Scientist: The target is a STAS domain-containing protein from Planctomycetaceae: MAPTKKPDILTQDGVTIVEFGPTFERISEDSIPAASEALIQAAGGENSKVVIDLSQTQFFGSSFIEALFRGWNKLKTRPDAAFVLCGLTDYCREVLEVTNLNRLWPTYPDRATAINALAKPT

The starting nanobody, numbered sequentially along its chain, is: QVQLQESGGGLVQAGGSLRLSCAASGSNVSSNLMGWYRQAPGKQRELVAVIFRDIPVYADSVKGRFTISRDNAKNTVYLQMDSLRPEDTAVYYCNAVDLLDLRGNYWGQGTQVTVSS

In silico complex, binder last:
Amino acid sequence: MAPTKKPDILTQDGVTIVEFGPTFERISEDSIPAASEALIQAAGGENSKVVIDLSQTQFFGSSFIEALFRGWNKLKTRPDAAFVLCGLTDYCREVLEVTNLNRLWPTYPDRATAINALAKPT
Amino acid sequence: QVQLQESGGGLVQAGGSLRLSCAASGSNVSSNLMGWYRQAPGKQRELVAVIFRDIPVYADSVKGRFTISRDNAKNTVYLQMDSLRPEDTAVYYCNAVDLLDLRGNYWGQGTQVTVSS
């Protein structure tokens, strides 16, 4: 059987990055199991600070929003937890604004900015 | 089209409890993102709690004191508010978002909650 394409989970500067690569240009129902597994794995991993990189994603629907909620729900109970998004296209940014989810999850223009914000002690 | 009707507001002493209800008509409550926001005079409207399907989310200021829940059979979302403080005084608004329709962001008329010291 061919392996299912999965988001990449990376670590940089004490921050976990979940990178949705080019195969996630449209996060369709077929992609949700892999997306959800990666978000849950990242939320339970070494670092309590997680960046969701959506810079190559043009579209997602309500099932992906549910996957984000479930990952965040697992993460938010940990000390110093942070759950942020970066690289949003205009469409994806509008979805977060219409749903008011941009009030729950900070967003950054790119991965580097998000990592810098989360790695600095304040 | 979705219509939202809040109820359960009122005057309560600090340390007391209230339960807000938001009845929705014209939508499937289980498929919507629903929640509660509040606005005190002279302040911006702020998130209190939201629920998407069975996953609740709370503002830090109300965690451990407020509980959001939903009853899909009644198309109703509840906010149980315990250990109320004077700073919880505000107009509380119900919100529903239909994720299938980007223009489906609906607000109720609001219900006043006043917490006296």

Colleague: All structures and binding effects here are computed, and would need experiments to confirm them.

Scientist: The first design changes binder Ser31 to Leu in CDR1 and Leu100 to Asp in CDR3. Neither original residue has a steady target contact. Would you keep it or drop it?

Colleague: Keep it as the baseline; predicted binding improves. Asp100 hydrogen-bonds to the target's Ser62, while Leu31 makes no lasting contact. The bond may help, but neither mutation is tested alone.

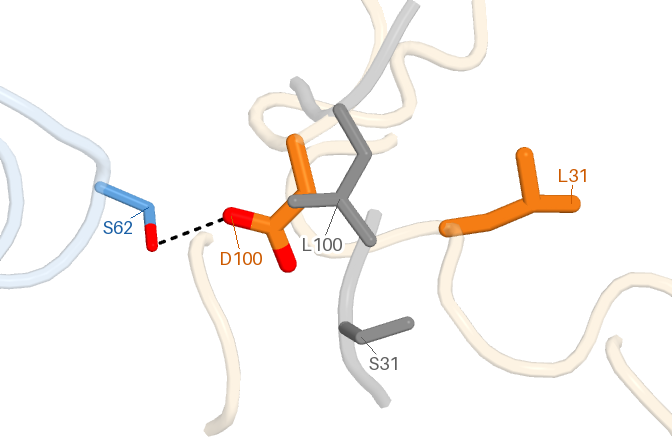
Leu100 to Asp and Ser31 to Leu, with target Ser62; old side chains are gray, new ones orange and target residues blue. These views use one predicted model apiece and draw its polar contacts as dashes; the description keeps to bonds found in a majority of the models.

Scientist: In CDR2, Phe52 packs against the target's Glu66 and Phe69, and Asp54 forms a salt bridge with its Arg70. Do Phe52 to Tyr and Asp54 to Trp strengthen the hold?

Colleague: No, predicted binding stays roughly level, so the baseline stands. Tyr52 keeps the packing and hydrogen-bonds to Glu66, but Trp54 finds no steady partner. Gain and loss may cancel.

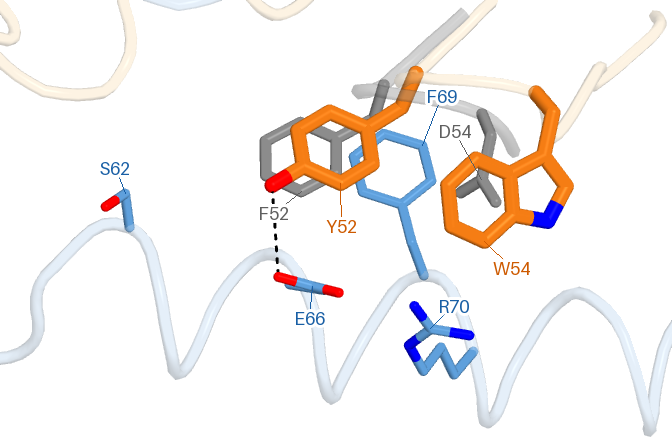
Phe52 to Tyr and Asp54 to Trp, with target Glu66, Phe69 and Arg70.

Scientist: CDR3's Asn95 only grazes the target's Asn100. Is the binder improved by Asn95 to Asp?

Colleague: It appears not; computed binding worsens, although Asp95 hydrogen-bonds to Asn100. Perhaps shedding water around the new charge costs more than the bond returns.

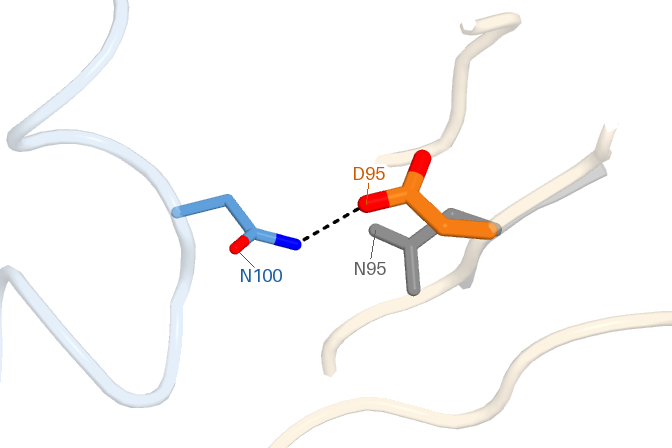
Asn95 to Asp, with target Asn100.

Scientist: Phe52 rests against the target's Glu66 and Phe69, and CDR2's Ala59 brushes its Lys76. With Phe52 to Pro and Ala59 to Gly, does the binder hold more tightly?

Colleague: No, far less tightly in the prediction, with no reliable bound arrangement. Losing the aromatic ring or altering backbone flexibility could be responsible.

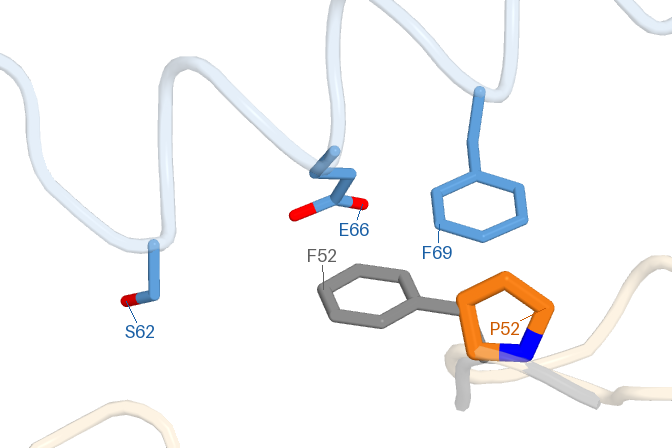
Phe52 to Pro, laid onto the earlier design's pose, with target Glu66 and Phe69.

Scientist: CDR3's Asn105 hydrogen-bonds to the backbone of target Val98. Does Asn105 to Leu make a better binder?

Colleague: No, a much poorer one is predicted, and its position on the target is uncertain. Leucine's side chain cannot hydrogen-bond, so an anchor is probably lost.

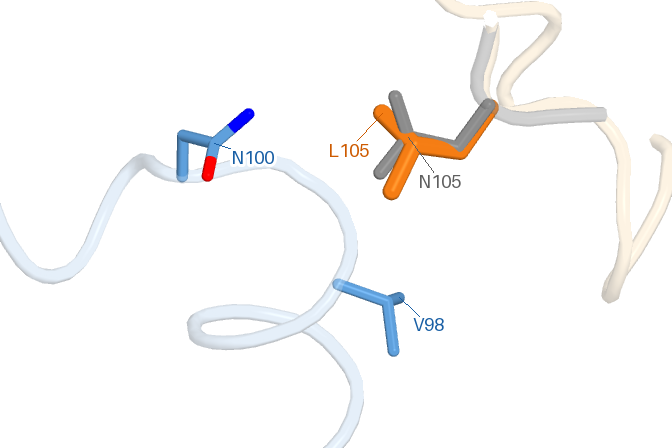
Asn105 to Leu, laid onto the earlier design's pose, with target Val98 and Asn100.

Scientist: Binder Asp100 hydrogen-bonds to the target's Ser62. Does Asp100 to Glu leave less affinity?

Colleague: No, predicted affinity is about the same, and Asp stays. The longer Glu has no steady contact, suggesting that the Ser62 bond is dispensable.

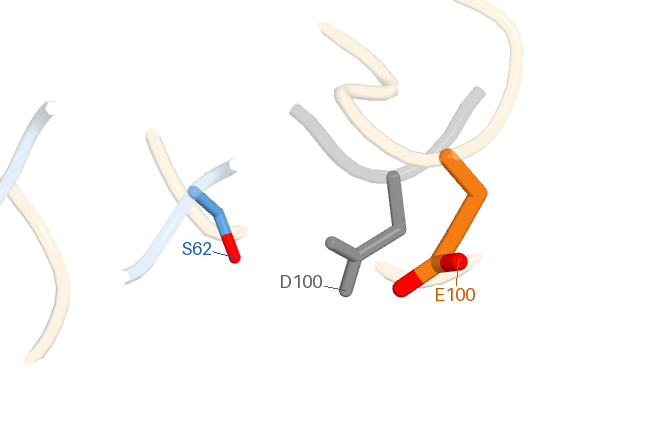
Asp100 to Glu, with target Ser62.

Scientist: In CDR2, Arg53 packs and forms a salt bridge with the target's Glu66, while Val57 lies against its Phe69 and Trp72. Would you keep Arg53 to His with Val57 to Asn?

Colleague: Either way; computed binding hardly shifts, so the baseline stays. His53 still touches Glu66, but the salt bridges from positions 53 and 54 disappear. Asn57 hydrogen-bonds to the target's Trp72 and Lys76 and touches its Leu104, possibly compensating.

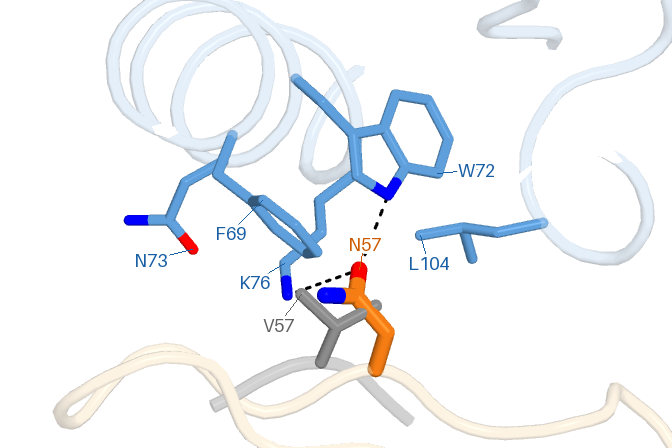
Val57 to Asn, with target Phe69, Trp72, Lys76 and Leu104.

Scientist: Does Val57 to Ser alone, at that same contact with target Phe69 and Trp72, strengthen the hold?

Colleague: Yes, predicted binding strengthens greatly, making this the baseline. Ser57 hydrogen-bonds to Trp72 and touches the target's Leu104, while framework Leu47 gains contact with target Arg103. A small hydroxyl group seems to suit this spot, since tryptophan's ring NH offers a polar partner amid hydrophobic neighbors.

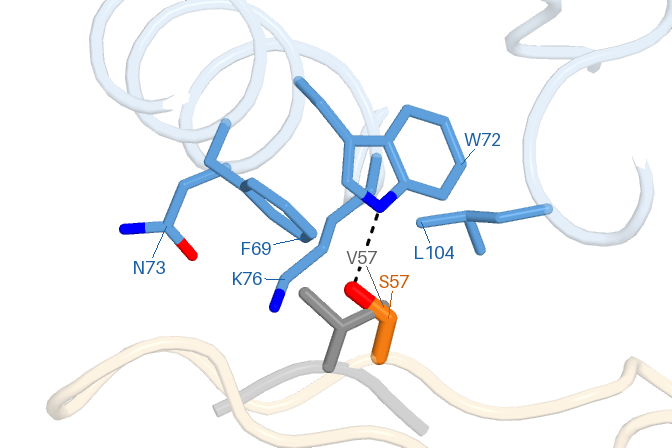
Val57 to Ser, with target Phe69, Trp72 and Leu104.

Scientist: CDR2's Ile55 packs against the target's Phe69, Arg70 and Asn73. Is Ile55 to Val an improvement?

Colleague: It appears not; modelled binding worsens sharply. Val55 only skims Asn73, and Ser57 loses its bond to Trp72. One carbon shorter, valine probably underfills this space.

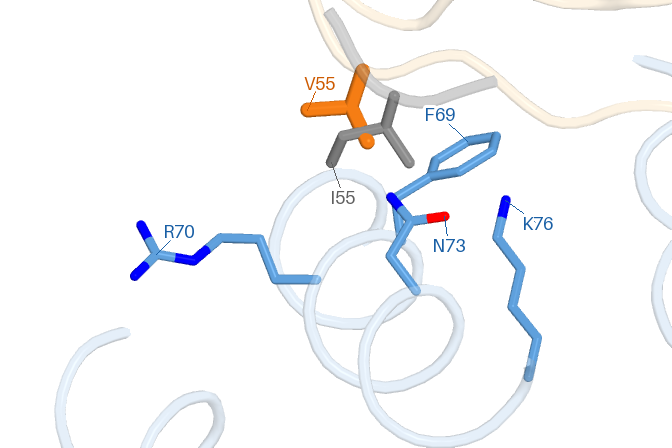
Ile55 to Val, with target Phe69, Arg70 and Asn73.

Scientist: What about Phe52 to Leu, where the ring meets target Glu66 and Phe69? Does that bind more tightly?

Colleague: No, less tightly by prediction. Leu52 touches both residues, but binder Leu33 loses Phe69 and Leu47 loses target Arg103. The broad, flat ring may seat the surrounding interface better.

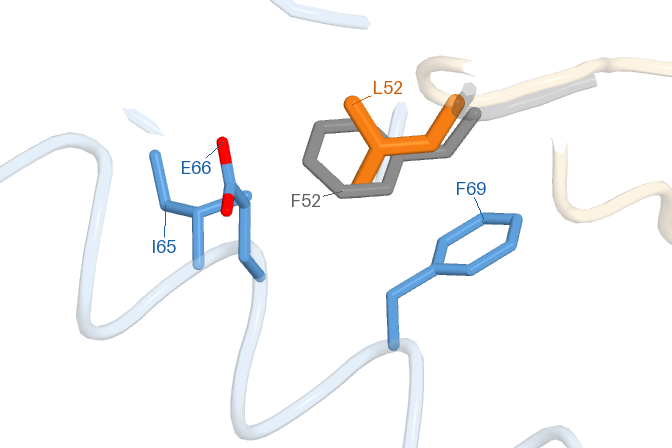
Phe52 to Leu, with target Ile65, Glu66 and Phe69.

Scientist: Back to binder Asn95, which just reaches the target's Asn100. Is the Asn95 to Met version better?

Colleague: No, it is predicted to be far poorer. Met95 merely brushes target Thr99, binder Leu99 loses that residue, and Ser57's bond to Trp72 goes. With the Asp result, this suggests a preference for a compact, neutral side chain.

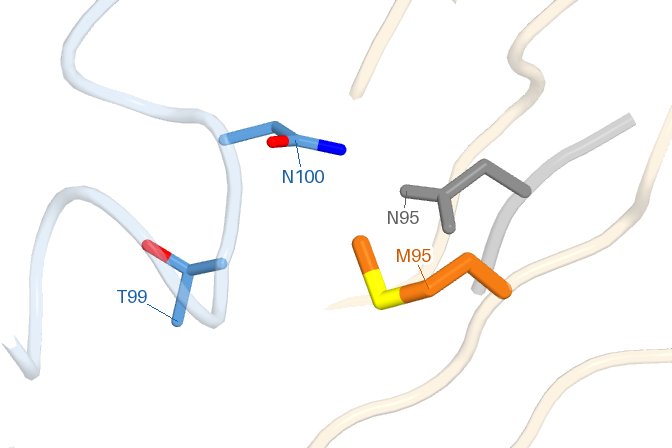
Asn95 to Met, with target Thr99 and Asn100.

Scientist: Phe52 contacts the target's Glu66 and Phe69, and the backbone of CDR2's Pro56 hydrogen-bonds to its Lys76. Does Phe52 to Met with Pro56 to Phe retain less affinity?

Colleague: Yes, the prediction is less. Both positions keep their contacts, but Ser57 loses its bond to Trp72. Either mutation might shift the loop, as both replace rigid residues with more flexible ones.

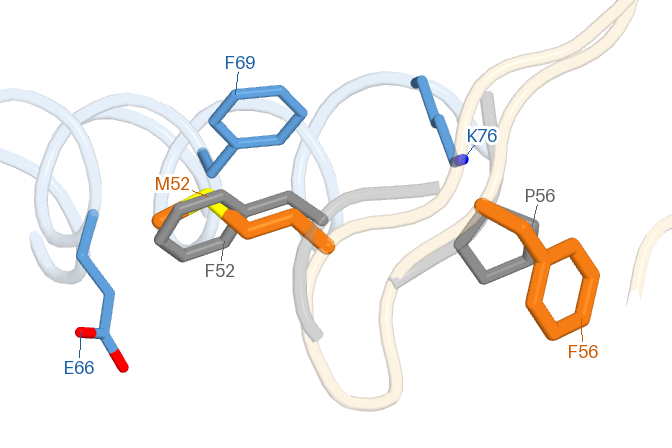
Phe52 to Met and Pro56 to Phe, with target Glu66, Phe69 and Lys76.

Scientist: Arg53 pairs with the target's Glu66 but sits near its positive Arg70. CDR3's Gly104 has no steady contact. Keep or drop Arg53 to Asp with Gly104 to Lys?

Colleague: Keep it; predicted binding improves, and it becomes the baseline. Asp53 sits near the like-charged Glu66, and Lys104 has no steady partner, so the new contacts don't explain the gain. Relieving repulsion from Arg70 might contribute, but neither mutation is isolated.

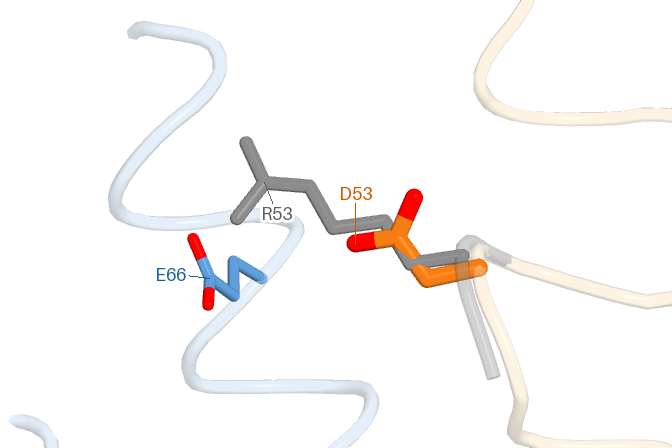
Arg53 to Asp, with target Glu66.

Scientist: Phe52 still meets target Glu66 and Phe69, while Ile55 now touches Phe69 and Asn73. Do Phe52 to Leu and Ile55 to Val together strengthen the hold?

Colleague: No, computed binding gets much weaker. Leu52 keeps its partners, but Val55 loses Asn73 and binder Leu33 loses Phe69. Trimming both side chains probably loosens the packing around Phe69.

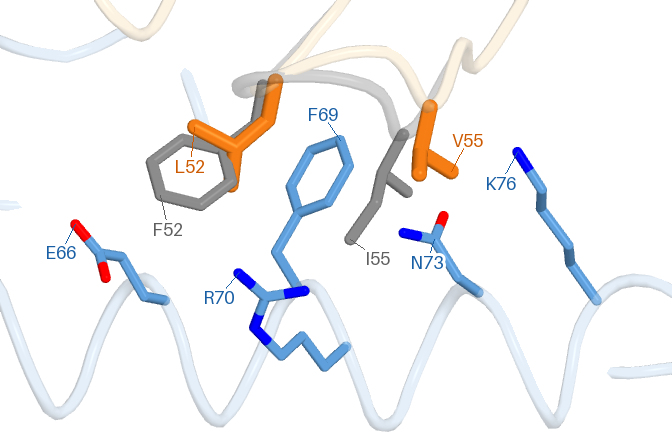
Phe52 to Leu and Ile55 to Val, with target Glu66, Phe69 and Asn73.

Scientist: Ser57 hydrogen-bonds to the target's Trp72 and touches its Leu104. Is this baseline improved by returning Ser57 to Val?

Colleague: It appears not; predicted binding falls steeply. Val57 packs against both residues but cannot make the hydrogen bond, which supports a role for the hydroxyl.

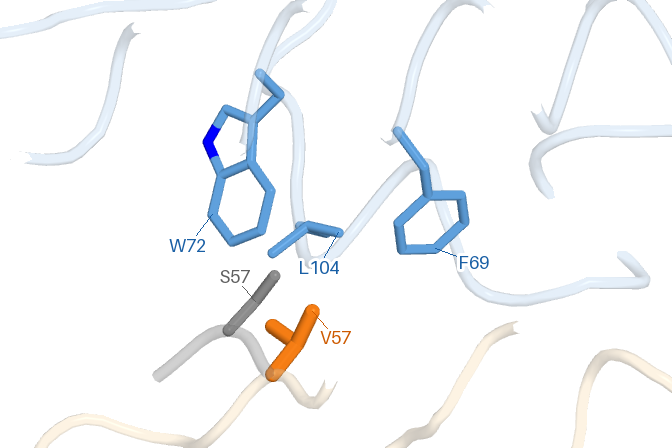
Ser57 to Val, with target Phe69, Trp72 and Leu104.

Scientist: With Ile55 against target Phe69 and Asn73, does Ile55 to Val alone bind more tightly than this baseline?

Colleague: No, less tightly in the model. Val55 keeps Asn73 but loses Phe69, and Ser57's new bond to target Lys76 apparently cannot compensate. Valine again seems too short.

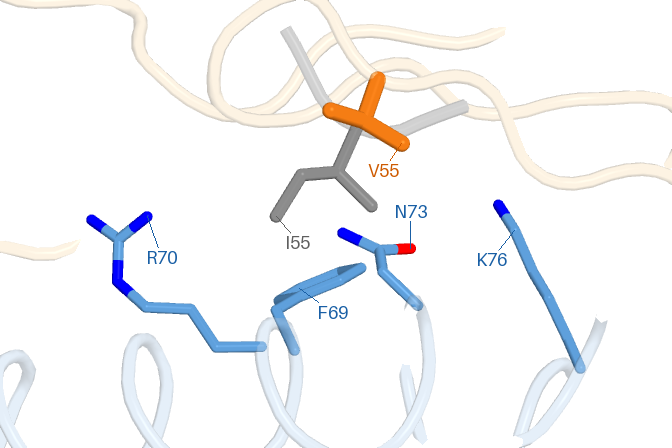
Ile55 to Val, with target Phe69 and Asn73.

Scientist: Consider Phe52 to Leu, beside target Glu66 and Phe69, with Ser57 to Val, beside its Trp72 and Leu104. Is that a better binder?

Colleague: No, a far poorer one is expected. Leu52 adds target Ile65 and Val57 adds Phe69, but the Trp72 bond disappears and framework Arg45 and Leu47 lose target Arg103. Extra hydrophobic contact seems no substitute.

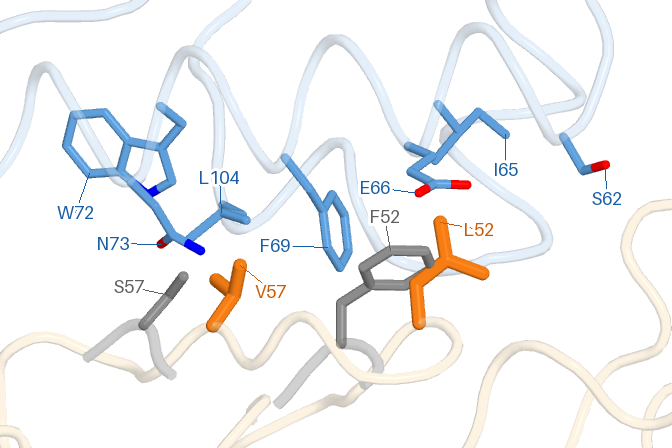
Phe52 to Leu and Ser57 to Val, with target Ile65, Glu66, Phe69, Trp72 and Leu104.

Scientist: CDR3's Leu99 packs against the target's Ile65 and Thr99, and Phe52 against its Glu66 and Phe69. Does Leu99 to Val with Phe52 to Leu retain less affinity?

Colleague: Yes, far less is predicted. Leu52 reaches Ile65, but Val99 only grazes target Ser62, and Ser57's bond to Trp72 is lost. The shorter valine may add to the cost of replacing Phe52, though it is not tested alone.

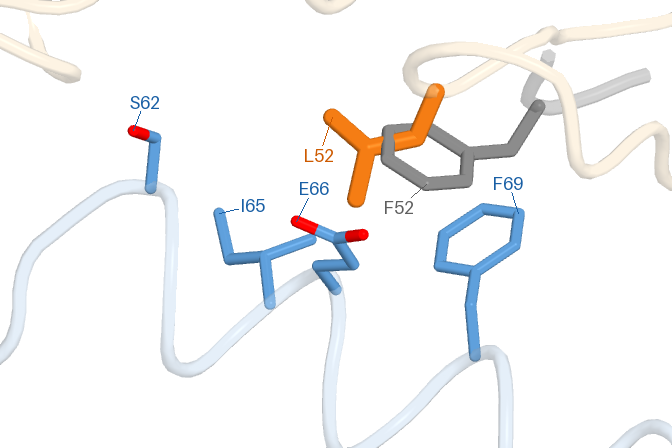
Phe52 to Leu, with target Ser62, Ile65, Glu66 and Phe69.

Scientist: Which design is best overall?

Colleague: The one carrying Ser31 to Leu, Arg53 to Asp, Val57 to Ser, Leu100 to Asp and Gly104 to Lys. It has a confidently modelled interface and is predicted to bind far better than the start: QVQLQESGGGLVQAGGSLRLSCAASGSNVSLNLMGWYRQAPGKQRELVAVIFDDIPSYADSVKGRFTISRDNAKNTVYLQMDSLRPEDTAVYYCNAVDLDDLRKNYWGQGTQVTVSS

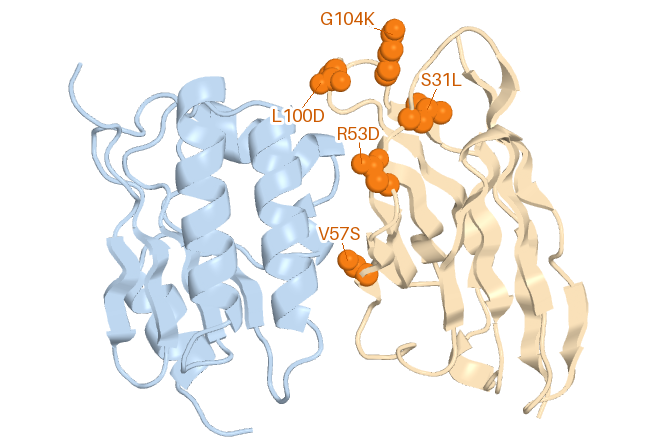
The final complex, with the target pale blue, the binder pale orange and side chains that differ from the start as orange spheres.

Scientist: What does this target want from a binder?

Colleague: The predictions favor close hydrophobic packing on its helices, especially around Phe69, from binder Leu33, an aromatic ring at 52 and isoleucine at 55. Binder Leu99 covers target Ile65 and Thr99, while framework Tyr37, Arg45 and Leu47 engage target Asn100, Arg103 and Leu104.

They also favor well-placed, neutral polar side chains on the binder: Ser57 for target Trp72, Asn105 for the backbone of target Val98, and Asn95 left unchanged. Salt bridges from binder positions 53 and 54 seem dispensable. The changes to avoid are shortening Ile55, replacing Phe52 with a nonaromatic residue, putting Val at 57 or Leu at 105, and adding charge or bulk at 95.